A histidine in an irregular loop, flanked by a lysine and a threonine, marks the site considered here on a cupin domain-containing protein from Natrinema. The binder is a nanobody. Every structure and outcome below comes from prediction, with nothing measured.

Target sequence: MTEPLVRRDDEIEYEPVEAADGLEKGVLIADDHGAPNFAIRRFVLAAGGEVPKHTNDVEHEQYVLAGEYTVGIGDEEHDVEAGDSLLIPAGTVHWYRNEGDEPGAFICAVPNGNDEIELLE

Starting nanobody: QVQLQESGGGLEQAGDSLRLSCAASGLTVSTHAMGWFRQAPGKEREFVAYIMGEKGYTYYTNSVKGRFTISRDNAKNTVYLQMNSLKPEDTAVYYCARLKLADGMILIDEADYWGQGTQVTVSS

Predicted complex (target, then binder):
Amino acid sequence: MTEPLVRRDDEIEYEPVEAADGLEKGVLIADDHGAPNFAIRRFVLAAGGEVPKHTNDVEHEQYVLAGEYTVGIGDEEHDVEAGDSLLIPAGTVHWYRNEGDEPGAFICAVPNGNDEIELLE
Amino acid sequence: QVQLQESGGGLEQAGDSLRLSCAASGLTVSTHAMGWFRQAPGKEREFVAYIMGEKGYTYYTNSVKGRFTISRDNAKNTVYLQMNSLKPEDTAVYYCARLKLADGMILIDEADYWGQGTQVTVSS
């Protein structure tokens, strides 16, 4: 039986995302913490940072916490700012670019199971 | 060891069709993001199409949308590129590849395994 959990902000360790420029990832709650259905991650995208075009086999739901930056989703570009919500469907090409002077930050929720598919190899 | 072997290239005329095949060993095409890239003489290798995920999500570069179709046969562990309405601009060496997975992202402009390539030449 999964126990209730609160993780404090200062317990979150951020790691650079090496495939991107200026992106750091903090896992907030995930299956390692006993969450059975999805994970919540927080990302910080530095001023001038970029995330290359990529895709994922699960959808991403995102909420912008801070800053303003550009997100490419499919064939469209969107300028987003704090308070905006995004859906990136599974299999959709997307990318990020922060051309501003301040960091951007967002929450990203993803379903579990992506890692299970990779492990079955 | 991973091996990707393309076949089906050749000389075609504009408007013709051609199907490329990529037989894979050492990896399973149904559990990886697989793609086709092409390199025209004097140009950088460019992304053409991918197929990925259990549901077979596909994506195409704009210049081939509506003309090319990527597919796979999981039982034969093979990826295909059906190329219809060929144009001289499609002339290139076509490479089958496994797209690179880094930090949970499937990068569309990078691959970590490549086939040896198959030449497609389209005359006007």
């Amino acid at each position: 039986m999964t126990e209730p959990l609160v993780r404090r902000d200062d317990e979150i360790e951020y790691e650079p995302v090496e495939a991107a420029d200026g992106l750091e990832k903090g896992v907030l709650i995930a299956d390692d913490h006993g969450a059975p259905n999805f994970a919540i991650r927080r990302f910080v995208l530095a001023a001038g940072g970029e995330v290359p075009k990529h895709t994922n086999d699960v959808e991403h739901e995102q909420y912008v916490l801070a800053g303003e930056y550009t997100v490419g989703i499919g064939d469209e570009e969107h300028d987003v700012e704090a308070g905006d919500s995004l859906l990136i469907p599974a299999g959709t090409v997307h990318w990020y670019r922060n051309e501003g002077d301040e960091p951007g930050a967002f929450i990203c929720a993803v379903p579990n199971g992506n890692d299970e598919i990779e492990l079955l190899e | 060891q991973v091996q990707l072997q393309e076949s089906g290239g050749g000389l075609e005329q504009a408007g013709d069709s051609l199907r490329l095949s990529c037989a894979a060993s050492g990896l399973t095409v149904s559990t990886h993001a697989m793609g086709w890239f092409r390199q025209a003489p004097g140009k950088e290798r460019e992304f053409v199409a991918y197929i990925m995920g259990e549901k077979g999500y596909t994506y195409y570069t704009n210049s081939v949308k509506g003309r090319f179709t990527i597919s796979r046969d999981n039982a034969k562990n093979t990826v295909y590129l059906q190329m219809n309405s060929l144009k001289p601009e499609d002339t290139a060496v076509y490479y089958c590849a496994r797209l690179k997975l880094a930090d949970g992202m499937i990068l569309i402009d990078e691959a970590d395994y490549w086939g040896q390539g198959t030449q497609v030449t389209v005359s006007s």

Numbering runs sequentially along each chain, without an antibody scheme, and all substitutions are in the nanobody. In the starting model, its CDR3 loop pairs backbone to backbone with target K53 and T55, on either side of that histidine, H54. CDR2 covers target A90, G91 and V93, and framework K65 forms a salt bridge with target D75. Each mutant is built on, and compared with, the best design so far.

Problem: What does M105→Q do in CDR3?

Solution: The mutant comes out far behind in the prediction. Methionine rests against target A19, V51 and H54, whereas glutamine yields no reliable model of the complex. The two are similar in length, so the likely trouble is a polar amide in a largely nonpolar spot.

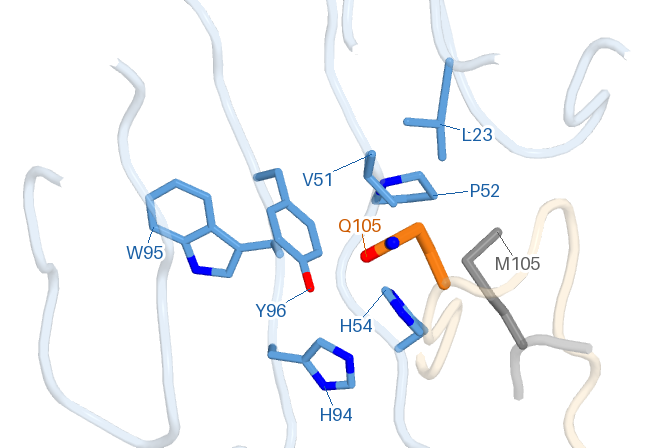
M105→Q overlaid on the earlier pose near target V51, P52 and H54, with the old side chain gray, the new one orange and target residues blue. Dashes in these pictures mark polar contacts in a single prediction; a bond that most other predictions lack is treated as absent in the text.

Problem: How does Y57→R fare in CDR2?

Solution: It is inferior by the score. Tyrosine lies against target A90 and G91, while arginine instead makes a salt bridge and a hydrogen bond with target D57. Binder N62 gains a hydrogen bond to target D75, but the K65 salt bridge and some packing by binder Y50 and M52 disappear. The new polar contacts apparently do not repay these losses.

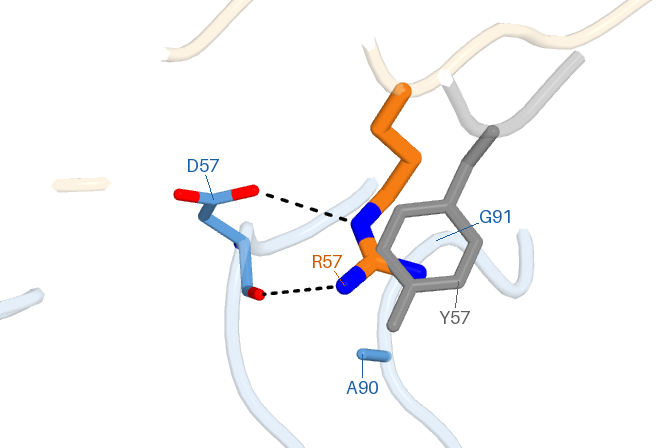
Y57→R with target D57, A90 and G91.

Problem: What follows from D103→N + M105→Q + I106→V in CDR3?

Solution: This mutant falls far behind, and cannot be placed on the target with confidence. Beforehand, D103 hydrogen-bonds to the backbone of target E18 and A19, and I106 pairs with target T55. M105→Q is damaging enough alone, so the other two substitutions cannot be judged.

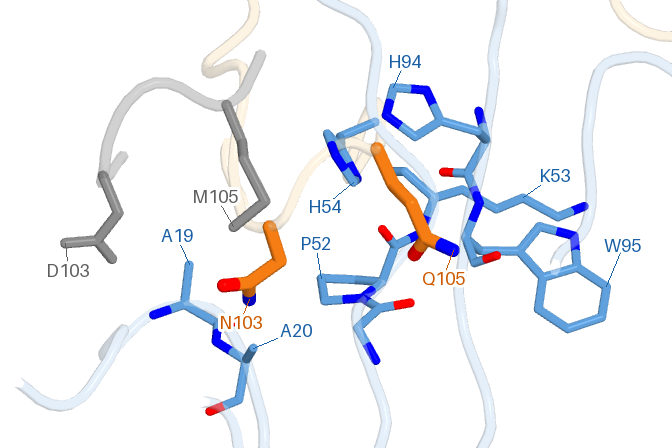
D103→N and M105→Q overlaid on the earlier pose near target A19, V51 and H54.

Problem: What about two serines, Y57→S + I106→S?

Solution: By the score they are far inferior, and the binding geometry becomes uncertain. Small, polar serines probably cannot replace the ring against target A90 and G91 or the isoleucine against target T55, though either loss could dominate.

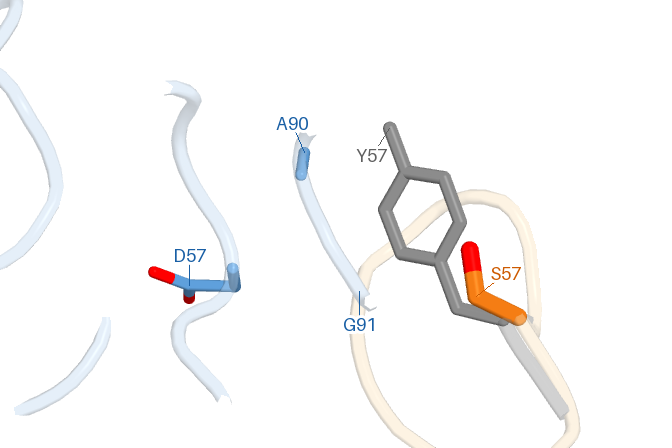
Y57→S overlaid on the earlier pose beside target D57, A90 and G91.

Problem: How does CDR3 respond to G104→K + L107→S?

Solution: The prediction puts this mutant far behind, with no trustworthy arrangement of the two proteins. G104 originally makes a backbone hydrogen bond to target N56, and L107 only grazes target A19 and P52 through H54. Lysine may crowd the site, or leucine may support the loop's shape, but the pair cannot separate these possibilities.

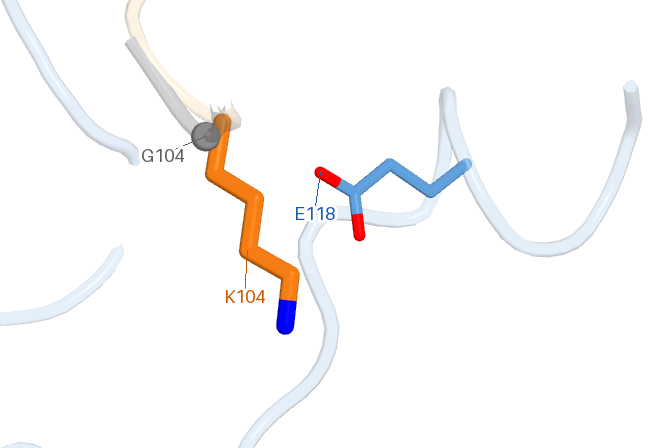
G104→K with target E118.

Problem: What is the effect of Y50→F in CDR2?

Solution: It comes out ahead and is carried forward. The ring still lies on target T55 and V93, but removing the hydroxyl ends hydrogen bonds to target T55 and the G91 backbone. Binder L101 also gains contact with target I117. Burying a hydroxyl means stripping away its water, and these bonds may not cover that cost.

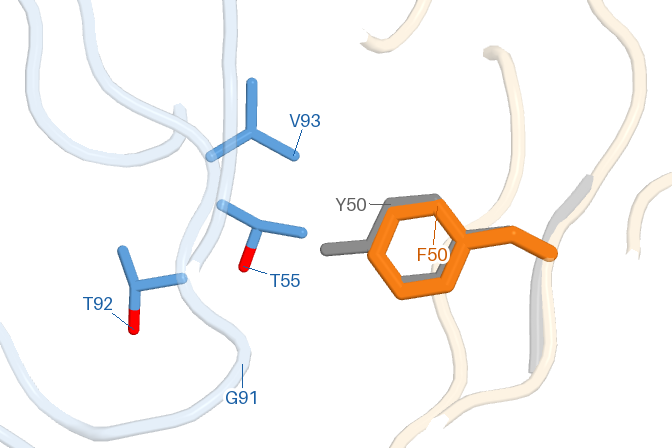
Y50→F with target T55, G91 and V93.

Problem: Does L101→R in CDR3 change anything?

Solution: The score is about level, and leucine stays. Arginine trades packing on target I117 for a salt bridge with target D57 and a hydrogen bond to the target D115 backbone, while binder L107 settles against target A19. The gains and the loss seem to cancel.

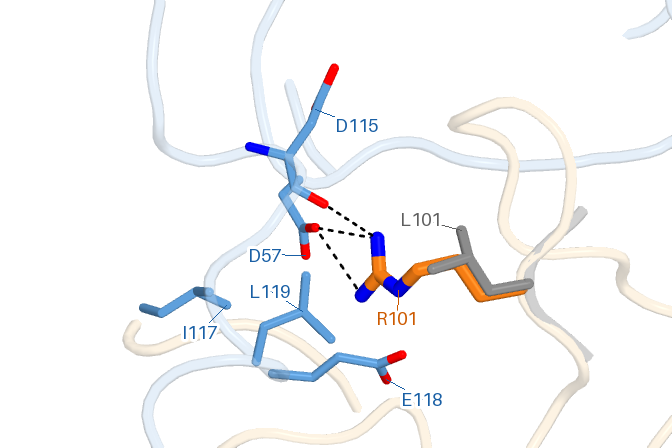
L101→R with target D57, D115 and I117.

Problem: Where does H32→Y + L101→A land?

Solution: It roughly ties with the best design so far and is not kept. In CDR1, tyrosine retains histidine's contact with target E118 and adds target L120. Alanine still reaches target I117, and binder L107 again meets target A19. A large side chain seems unnecessary at position 101.

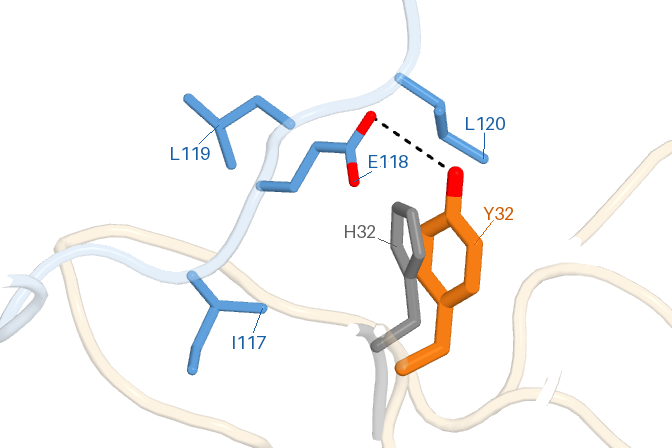
H32→Y with target E118 and L120.

Problem: What comes of G56→A + A102→M + D109→E?

Solution: This mutant is superior by the score, and all three substitutions are kept. In CDR3, A102 only brushes target A19, whereas methionine lies against target E18 and A19, joined on A19 by binder L107. Binder position 56, in CDR2, has no lasting contact either way, and E109 merely skims target K53. Methionine's reach is the most visible explanation, but it is not tested alone.

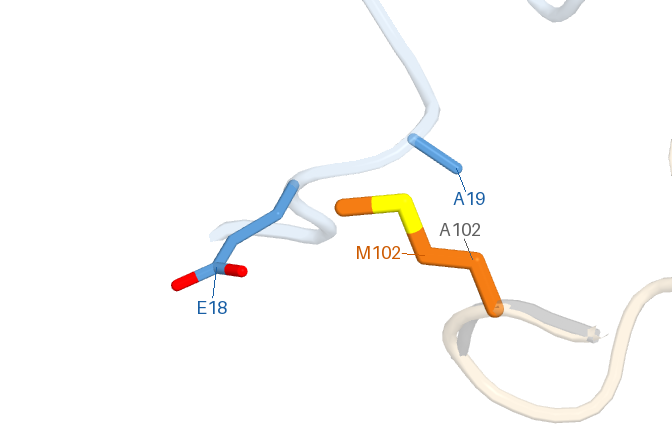
A102→M with target E18 and A19.

Problem: How does L101→N + G104→T + I106→H compare?

Solution: It finishes far behind, without a dependable pose. L101 has little contact to lose, but G104 bonds to target N56, and I106 pairs with target T55 while touching target I117. A branched threonine or a polar histidine ring could disturb this closely fitted stretch of CDR3.

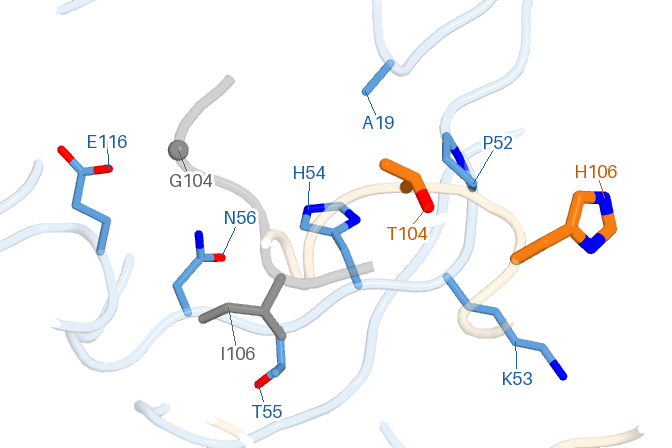
I106→H and G104→T overlaid on the earlier pose near target H54, T55 and N56.

Problem: What happens with T31→R + F50→Y + M102→A?

Solution: The result is inferior by the score. In CDR1, threonine's contact with target L120 gives way to a salt bridge and backbone pairing with target E118, which binder H32 also touches. Y50 regains its hydrogen bonds, while the packing of binder 102 and 107 around target E18 and A19 fades. Undoing two earlier substitutions plausibly outweighs anything arginine adds.

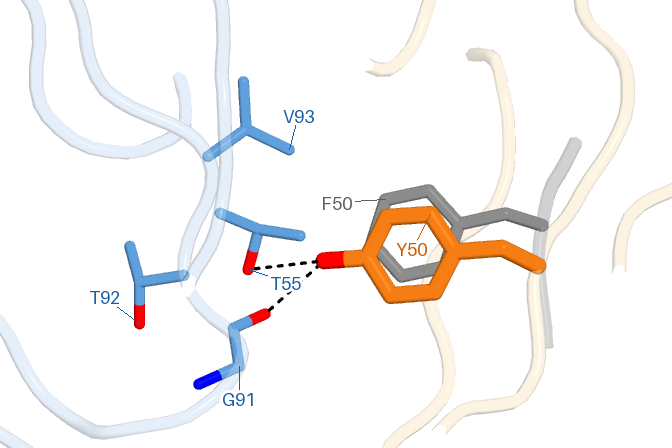
F50→Y with target T55, G91 and V93.

Problem: What does I108→G do in CDR3?

Solution: It drops far behind in the prediction, which finds no convincing complex. Isoleucine pairs its backbone with target K53 and sets its side chain against target K53, H54 and V93. Glycine could make the same backbone bond, so lost packing or added flexibility is the likely cause.

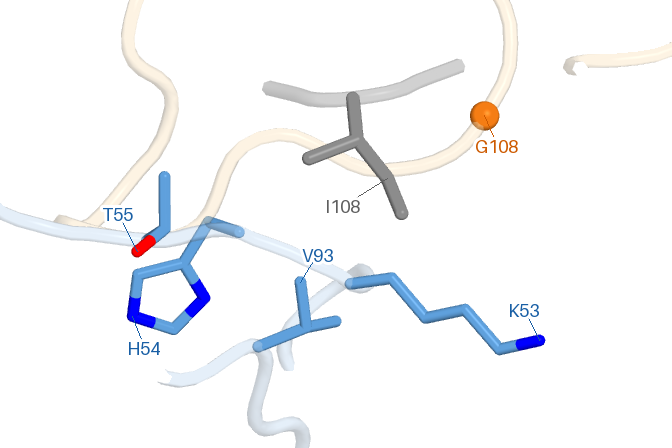
I108→G overlaid on the earlier pose near target K53, H54 and V93.

Problem: And M52→G in CDR2?

Solution: The mutant comes out behind. Methionine spans target T55, D57 and I117, while glycine holds no stable contact, and binder F50 loses its hold on target V93. The long side chain may both fill space and steady the neighbouring ring.

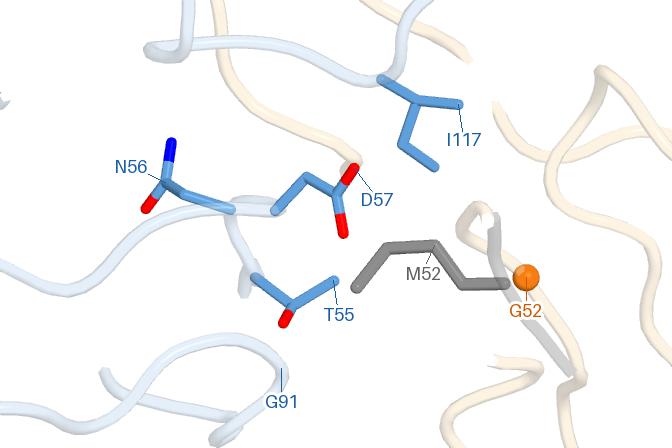
M52→G with target T55, D57 and I117.

Problem: How does H32→D fare in CDR1?

Solution: The prediction is essentially unchanged, and histidine remains. It makes only glancing contact with target I117 and L120, and aspartate makes none that persists, suggesting a peripheral position.

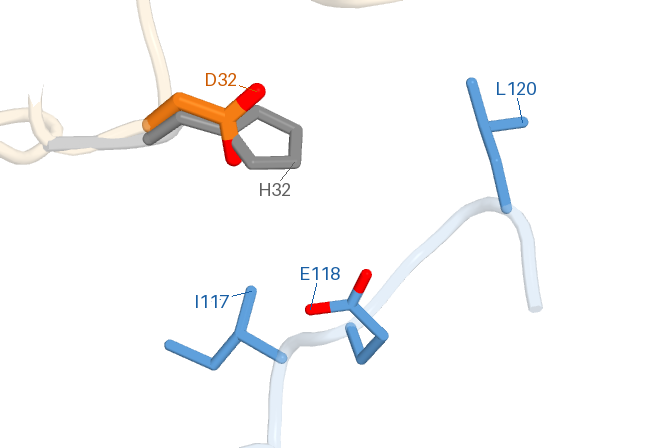
H32→D with target I117, E118 and L120.

Problem: What results from Y59→W + G104→N?

Solution: The pair comes out ahead and is kept. In CDR2, tyrosine touches target V93, while the broader tryptophan also covers target G74 and T92. N104 preserves the backbone hydrogen bond to target N56, so glycine is not essential there. The added aromatic surface is a plausible source of the gain, although neither substitution is isolated.

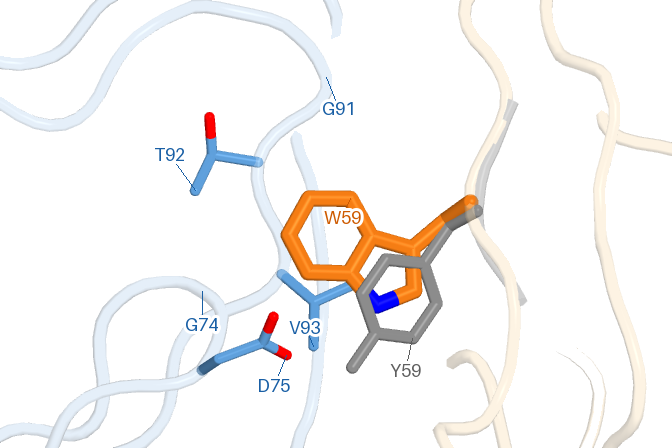
Y59→W with target G74, T92 and V93.

The best design overall carries Y50→F + G56→A + Y59→W + A102→M + G104→N + D109→E. It is far superior to the start by the score, and its interface is predicted with confidence.

Final nanobody: QVQLQESGGGLEQAGDSLRLSCAASGLTVSTHAMGWFRQAPGKEREFVAFIMGEKAYTWYTNSVKGRFTISRDNAKNTVYLQMNSLKPEDTAVYYCARLKLMDNMILIEEADYWGQGTQVTVSS

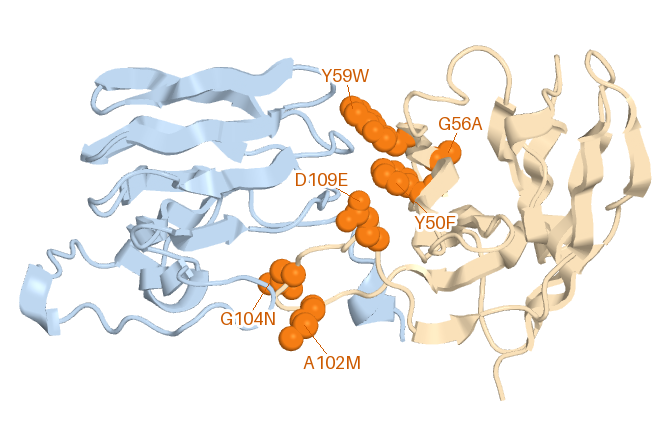
The whole final complex, with the target pale blue, the binder pale orange and side chains that differ from the start as orange spheres.

For this target, the predictions favor a CDR3 whose backbone bonds to target K53, T55 and N56, supported by nonpolar side chains: methionine at 105, isoleucine at 108 and, on less direct evidence, isoleucine at 106. Binder D103 and M102 extend the interface over target E18 and A19. Position 104 accepts glycine or asparagine, while lysine and threonine appear only in combinations that fall far behind.

In CDR2, they favor phenylalanine at 50, methionine at 52, tyrosine at 57 and probably tryptophan at 59, together covering target T55 and A90 through V93. Binder positions 32 and 101 appear tolerant. The changes to avoid are shrinking the central packing residues or making them polar, and although the target is acidic, none of the mutants that add an arginine salt bridge improves predicted binding.